The target is a rod shape-determining protein from Chitinophagaceae, possibly a single domain of it, and the binder was a 65-residue minibinder.

Target sequence: MFKLKSIYIKIKRNHVEVTDLNTGETVTQQAIRPFSSVRNVVSSFNPANETIQSALEKLGLKGRSFLSKMNILIQQLEGLEGGLSDIEKRALRDLAEMAGANKVFILEQTEPLSAEVALAYLKEM

Starting binder: SLWVVPSDQPLPARATASRFVILEVPDESYDPNPDNVRRLRSRGFRLFRRVRLKSGQVLYFYRKQ

Predicted starting complex, target first:
């Protein structure tokens, strides 16, 4: 079974929202263990990953026994006053890869995209 | 990295460091902001895709060569 999953992950301090763009289903997840600090939205990698994985489980996107491709758009919603640093971008990319991404796209603006725009971007890339 | 720039906003300076920039217009009767198009082209970006959404919005996809 081969299906493309288009996933949109939005991260703010100790909070993650994950949308399955193919179904429109959205899950929000508060961090079980805090992952943010005053300086960085993603300050602790493992707790941030735990939070994303919990949201994926609620969407039914974990533990799959068949091949799936995921294209992930990931966005940090706050703490962007000078843009994302290289370290911040690496953390976002690594989180998306741990989530199962085949392709990762980082949105460097604070304004979220509508699901329609996000899906269109992922489909065209 | 990518940027999506609404039609009523200037292209942020940081956006041209990205590989992909999308210019967004409200519907087919609008053209993208010509200053933004000029800046993208001057930085090596070329239009490679135009997509009309069900909402009526049009996305202009630019890629740095």

The site comprised a target strand (Ile106, Leu107), the following loop (Glu108, Gln109, Leu113), a helix (Glu116, Val117, Tyr121, Glu124) and the terminal Met125. The binder's first strand paired with the target's backbone, and the rest of its sheet lay against the helix. All structures and binding outcomes here were computed, and none was checked by experiment. Each step edited the best binder so far, called the parent.

## Step 1

The predicted change in binding for Val4Arg + Arg14Met + Glu24Asp + Phe48Trp was negligible, and the parent stayed. Arg4 kept valine's backbone hydrogen bond to target Gln109 and its packing on Leu113. Trp48 added target Glu124 to its Met125 contact, and residue 14 shifted from target Gly83 to Gly82. Meanwhile, binder Ile22 lost target Tyr121, and binder Phe61 lost Glu124.

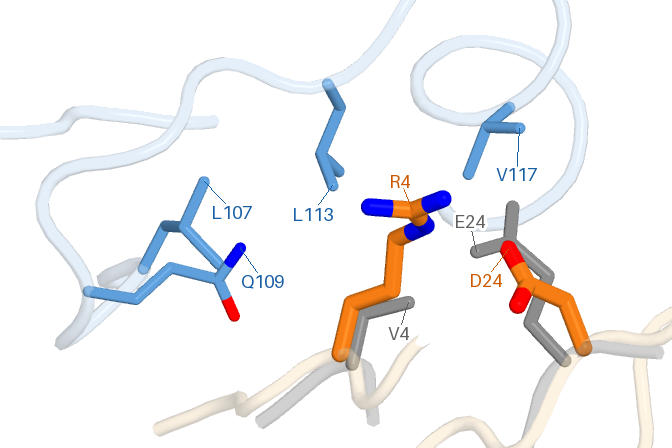
Val4Arg and Glu24Asp near target Gln109, Leu113 and Val117, with old side chains gray, new ones orange and target residues blue. In every panel, a dashed line is a polar contact in that particular model; the text follows the consensus of the predictions, so the two can differ.

## Step 2

With Leu2Pro + Phe61Lys, the binder's predicted hold loosened sharply, leaving no reliable pose. Leu2 had made backbone hydrogen bonds with target Ile106 and Glu108 while packing on Leu107 and Tyr121. Proline lacks an amide hydrogen and probably disrupted that pairing. Lysine also put a charge where Phe61 had covered target Tyr121, Glu124 and Met125.

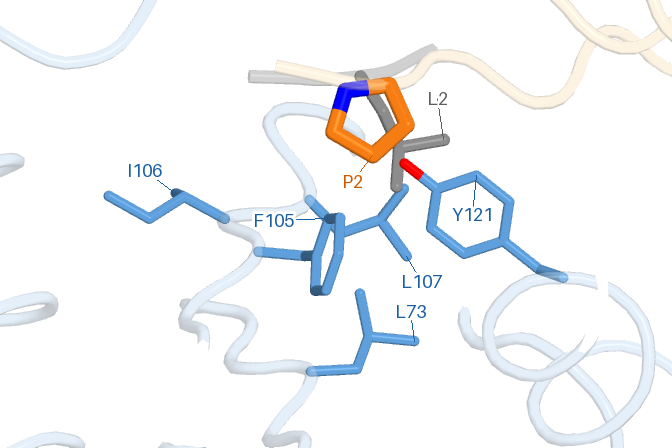
Leu2Pro near target Ile106, Leu107 and Tyr121.

## Step 3

Given Leu2Tyr + Phe20Ile + Leu53Ala + Leu59Thr, the binder was expected to bind far worse, and its placement became uncertain. Tyrosine may have been too bulky beside target Leu107 and Tyr121. The other edits shrank side chains that had rested on target Met125 (Phe20), lain against Glu116 and Val117 (Leu53), or grazed the helix (Leu59).

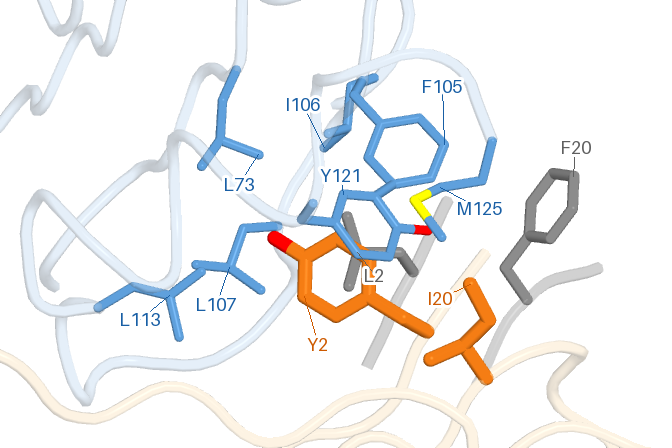
Leu2Tyr and Phe20Ile near target Leu107, Tyr121 and Met125.

## Step 4

In predicted binding, Ser18Lys + Arg49Pro was a setback from the parent, with no dependable model of the complex. Ser18 had only brushed target Glu108, whereas Arg49 had formed a salt bridge with target Glu124. Proline could not supply that charge and may have distorted the binder's third strand.

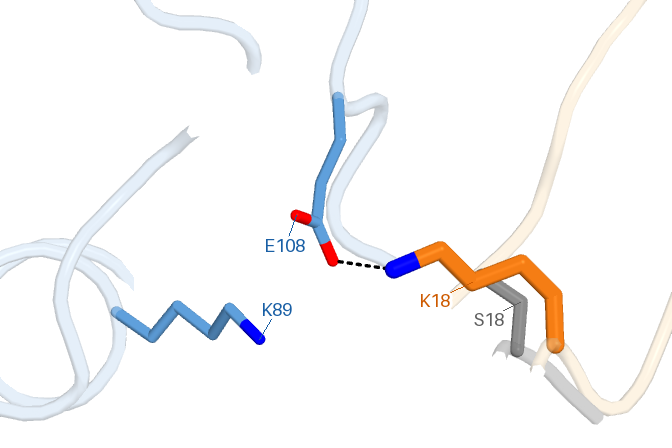
Ser18Lys near target Lys89 and Glu108.

## Step 5

For Val4Leu + Ile22Val, computed binding showed essentially no change, so the parent was retained. Leu4 preserved the contacts with target Gln109 and Leu113, and Val22 still reached target Tyr121. Both positions apparently tolerated a small change in hydrophobic size.

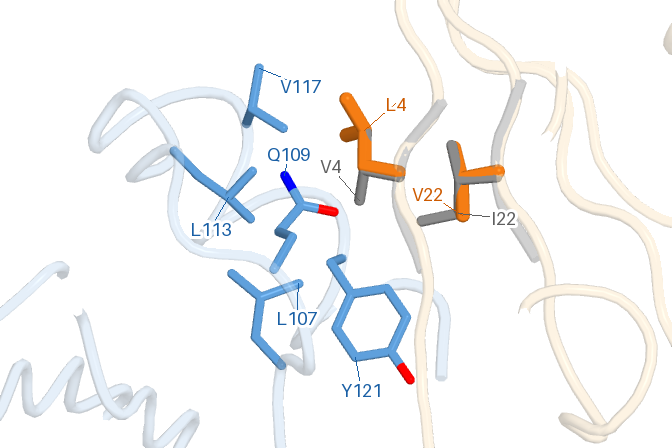
Val4Leu and Ile22Val near target Gln109, Leu113 and Tyr121.

## Step 6

Val4Ala + Phe48Tyr + Leu53Met weakened the modelled grip and left the pose unresolved. Alanine offered target Leu113 less surface, tyrosine added a hydroxyl to the ring on target Met125, and flexible methionine replaced the leucine on target Glu116 and Val117. Any of these could have been responsible.

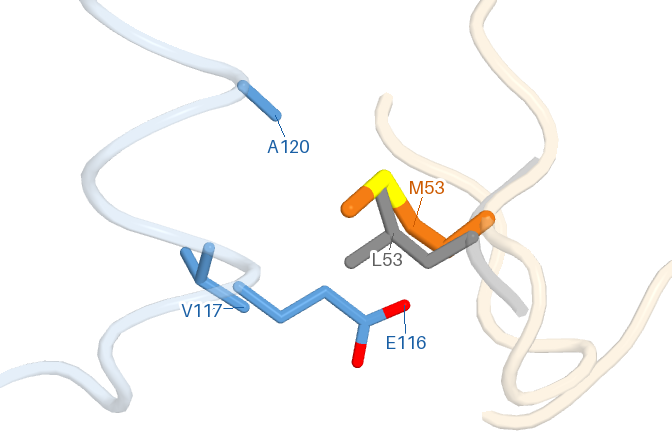
Leu53Met near target Glu116, Val117 and Ala120.

## Step 7

A binder carrying Trp3His + Leu53Tyr + Ser55His + Gln57Leu was predicted to bind worse and could not be placed with confidence. Trp3 had lain across target Glu108 and Gln109, and Ser55 had hydrogen-bonded to target Glu116. Larger residues at 53 and 55 may have crowded that end of the helix, which Gln57 had only skimmed.

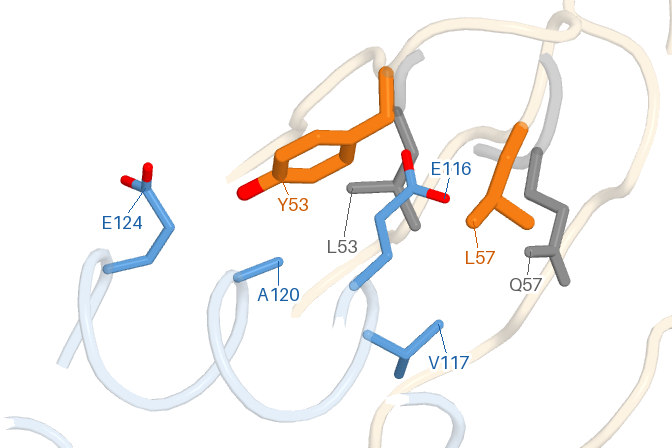
Leu53Tyr and Gln57Leu near target Glu116, Val117 and Ala120.

## Step 8

Ser1Asp + Leu53Gln fell far behind the parent in predicted binding, with no trustworthy pose. Aspartate replaced a serine that had hydrogen-bonded to target Glu108, and glutamine brought a polar group to the hydrophobic contact with target Val117. Their effects could not be separated here.

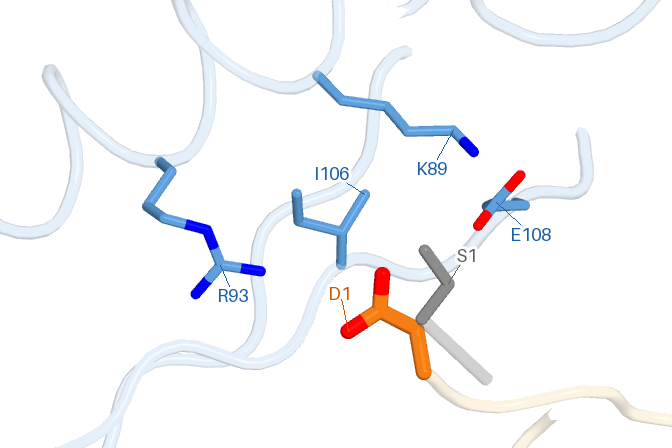
Ser1Asp near target Lys89, Arg93, Ile106 and Glu108.

## Step 9

The computed effect of Ser1His + Phe48Val + Val51Lys was a decrease in binding, and the pose was uncertain. Histidine replaced the serine at target Glu108, while valine offered target Met125 less cover than Phe48 had. Lysine might have paired with target Glu124, where Val51 had packed, but no benefit was evident.

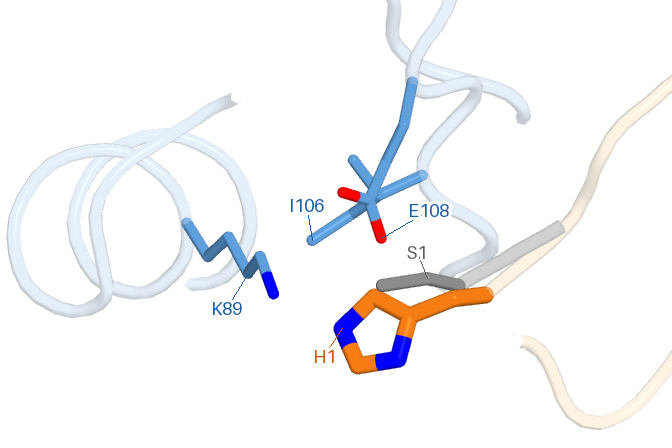
Ser1His near target Lys89, Ile106 and Glu108.

## Step 10

With Val4Ile + Arg14Glu + Val25Asp, the predicted hold slackened and no convincing pose emerged. Isoleucine enlarged the side chain on target Leu113, and glutamate reversed the charge beside target Gly83. Val25 had made no lasting target contact, so a charge there may have unsettled the binder's own sheet.

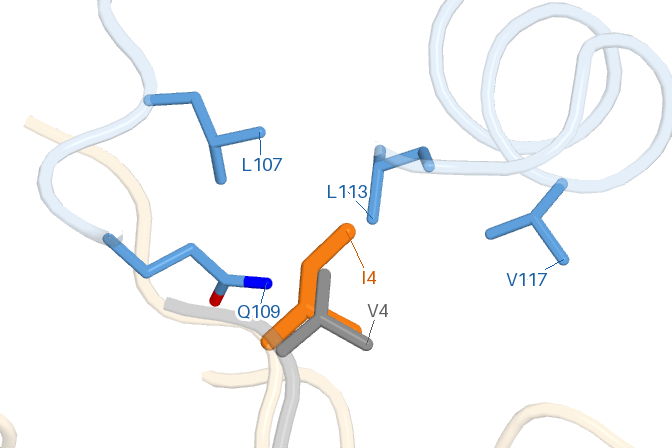
Val4Ile near target Gln109 and Leu113.

## Step 11

Given Ser1Asp + Arg14Ser + Phe20Asp, the binder was expected to bind far better, and it became the parent. Asp1 formed a salt bridge with target Arg93, packed on Ile106 and made a backbone hydrogen bond to Glu108. Residue 20 left target Met125 to pack against and hydrogen-bond with Tyr121. Ser14 gave up the contact with target Gly83, while binder Ser18 gained a hydrogen bond to Glu108.

The new polar pairings plausibly drove the gain, though none was isolated. Since Ser1Asp also appeared in step 8, Leu53Gln became the likelier cause of that loss.

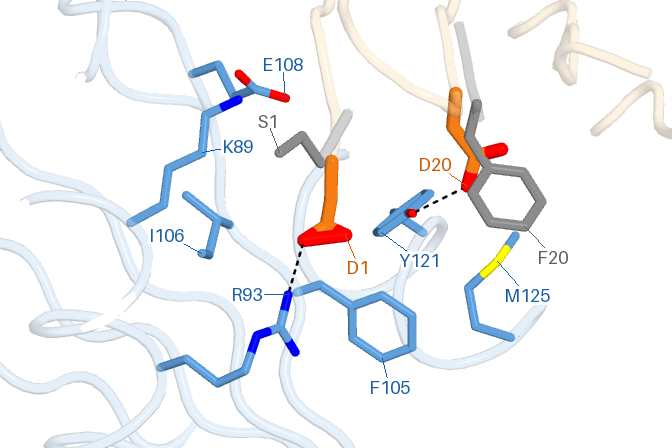
Ser1Asp and Phe20Asp near target Arg93, Ile106, Glu108 and Tyr121.

## Step 12

In modelled binding, Asp20Tyr + Pro34Ser + Leu40Ile was a large loss against the new parent. Tyr20 returned to target Met125, as phenylalanine had done, and abandoned the hydrogen bond to Tyr121. Binder Asp1 also came off target Ile106. Residues 34 and 40 lay away from the interface, which pointed to position 20, although effects on the fold remained possible.

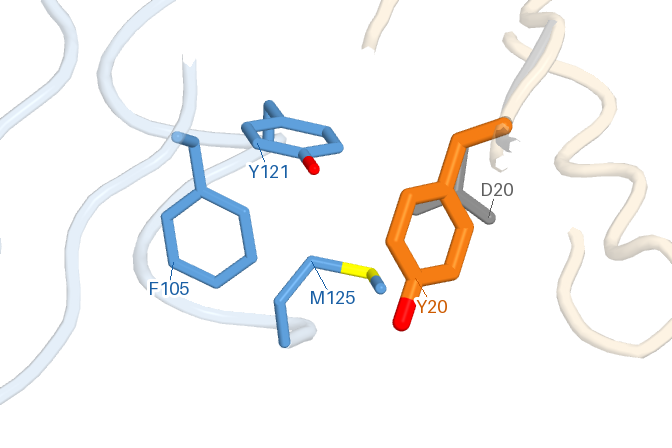
Asp20Tyr near target Tyr121 and Met125.

## Step 13

The predicted change for Val4Ile + Ser18Phe + Arg63Gln was a steep drop in binding. Ile4 kept valine's contacts, and residue 63 still only grazed target Met125. Phe18 lay against target Glu108 but could not replace serine's hydrogen bond, and binder Asp20 stopped packing on target Tyr121. The acidic Glu108 probably preferred a small polar partner.

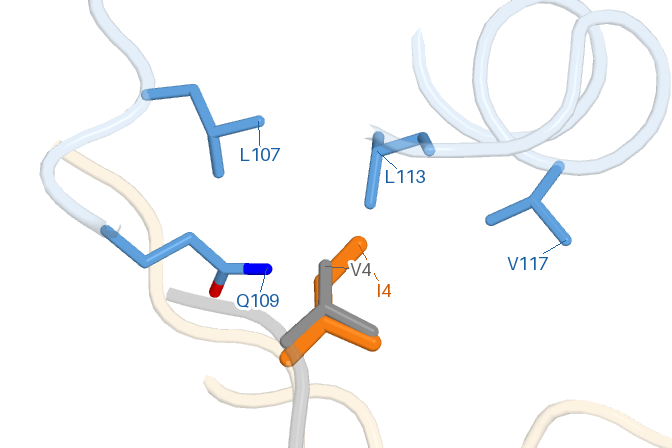
Val4Ile near target Gln109 and Leu113.

## Step 14

Asp1Gln + Val4Ile greatly loosened the computed hold. Neutral Gln1 made backbone hydrogen bonds with target Ile106 and Glu108 but lost the Arg93 salt bridge. Binder Asp20 and Leu59 also lost their packing on target Tyr121 and Val117, respectively. The missing charge was the simplest explanation, although Ile4, with its contacts unchanged, had now featured in three losses.

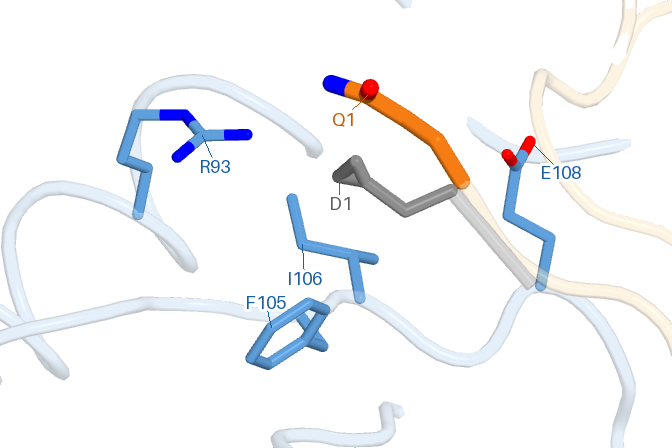
Asp1Gln near target Arg93, Ile106 and Glu108.

## Step 15

With Glu24Met + Phe61Gly, the binder was predicted to bind better, and both edits were carried forward. Met24 packed on target Val117, a hydrophobic residue that glutamate had scarcely reached. Gly61 surrendered phenylalanine's packing on target Tyr121, Glu124 and Met125, but binder Ile22 now reached Met125. Binder Arg49 traded its salt bridge with target Glu124 for a hydrogen bond to that residue's backbone. Removing the ring may have let the target's tail settle against the sheet.

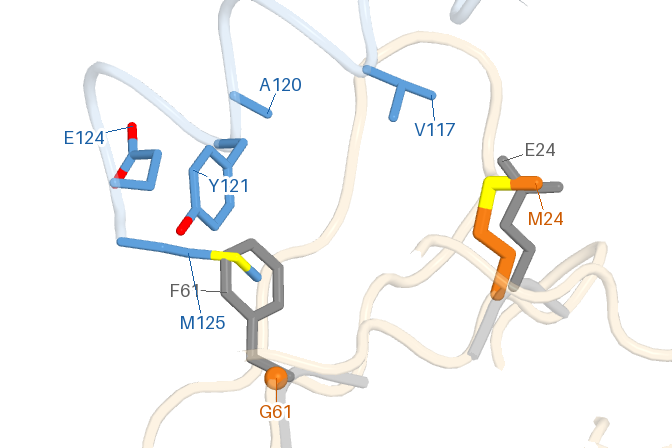
Phe61Gly and Glu24Met near target Val117, Tyr121, Glu124 and Met125.

## Step 16

Leu2Ile + Ser55Ala + Leu59Tyr was a major retreat in predicted binding. Ile2 kept leucine's contacts, but Ala55 lost the hydrogen bonding to target Glu116. Residue 59 moved from target Val117 and Met125 to Ala120 and Tyr121, and binder Ile22 and Met24 lost Met125 and Val117, respectively. The tyrosine may have wedged the surfaces apart, and new hydrogen bonds from binder Arg49 to the helix backbone did not compensate.

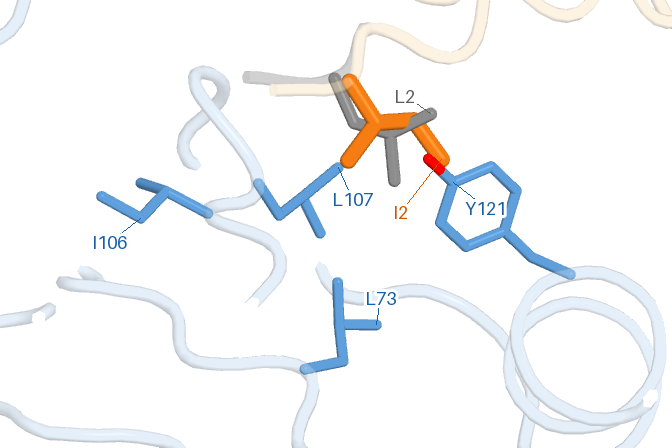
Leu2Ile near target Ile106, Leu107 and Tyr121.

## Step 17

For Ser14Ala + Arg52Lys + Gly61Phe, computed binding decreased heavily. Residues 14 and 52 made no persistent target contact before or after. Phe61 regained its old packing and binder Arg49 its salt bridge with target Glu124, but Ile22 and Arg49 both lost target Met125. This supported the inference that space at position 61 was worth more than the ring's contacts.

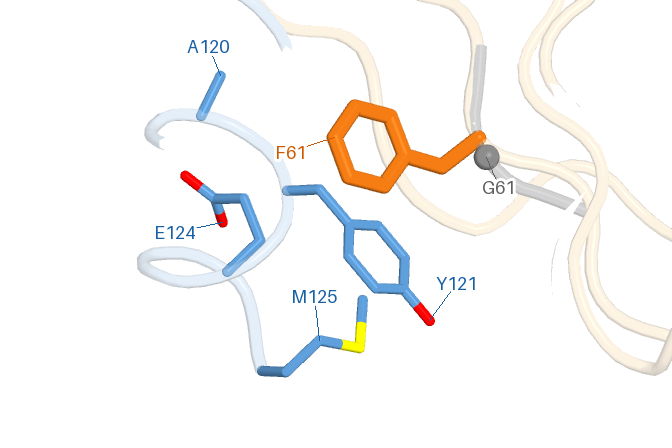
Gly61Phe near target Tyr121, Glu124 and Met125.

## Step 18

Leu2Met + Val5Ile + Arg19Ser + Arg49Lys tightened the predicted hold and was adopted. Met2 preserved the strand pairing and the packing on target Leu107 and Tyr121, and its longer chain also reached Leu73. Ile5 just brushed target Gln109, Ser19 dropped arginine's faint contacts, and Lys49 stayed on target Met125 without the hydrogen bond to Glu124. Binder Asp1 lost hydrogen bonds to target Ile106 and Glu108, and Asp20 its packing on Tyr121. The reach to Leu73 was a plausible but unisolated source of the gain.

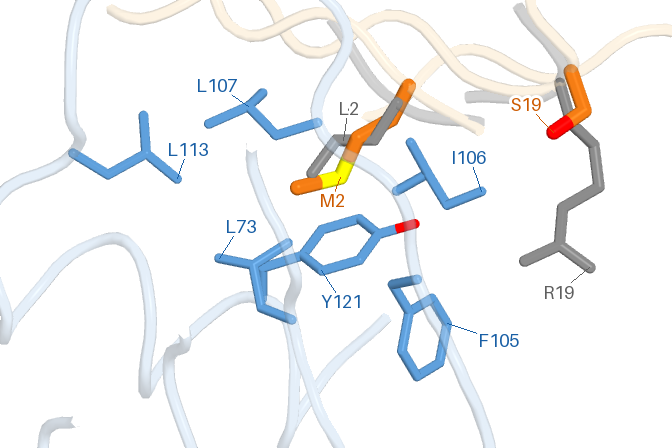
Leu2Met and Arg19Ser near target Leu73, Phe105, Leu107 and Tyr121.

## What the predictions favored

The best design combined the edits of steps 11, 15 and 18. It had a confidently modelled interface and was predicted to bind far better than the start.

Final binder: DMWVIPSDQPLPASATASSDVILMVPDESYDPNPDNVRRLRSRGFRLFKRVRLKSGQVLYGYRKQ

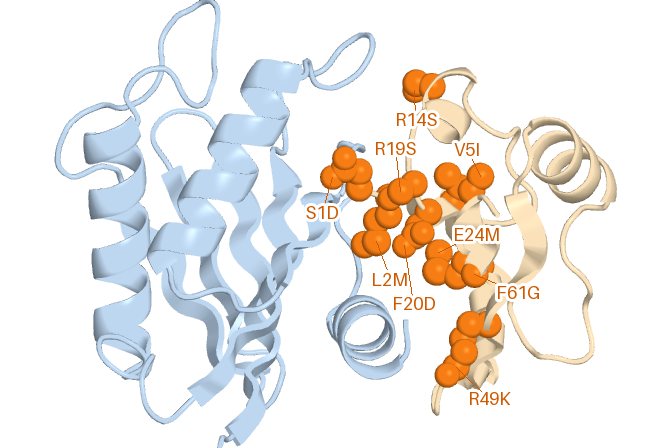
The final complex, with the target pale blue, the binder pale orange and side chains that differ from the start as orange spheres.

The predictions favored a binder strand paired with target Ile106 and Glu108, with an unbranched hydrophobic residue at position 2 reaching Leu73, Leu107 and Tyr121. Binder Trp3 and Val4 covered the adjoining loop. Around this strand they favored small polar partners: binder Asp1 for target Arg93, Ser18 for Glu108 and Asp20 for Tyr121.

Along the target helix, they favored hydrophobic binder residues at 24, 53 and 59 against Val117, with Ser55 hydrogen-bonding to Glu116. Glycine at 61 appeared to leave room for target Met125 among binder residues 22, 48, 49, 51 and 59, and the salt bridge to Glu124 was dispensable.

Since edits always came in groups, the things to avoid were also inferences: proline in the contacting strands, loss of the charge at binder position 1, aromatic rings at 2, 18, 20, 59 or 61, and replacement of Leu53 or Ser55.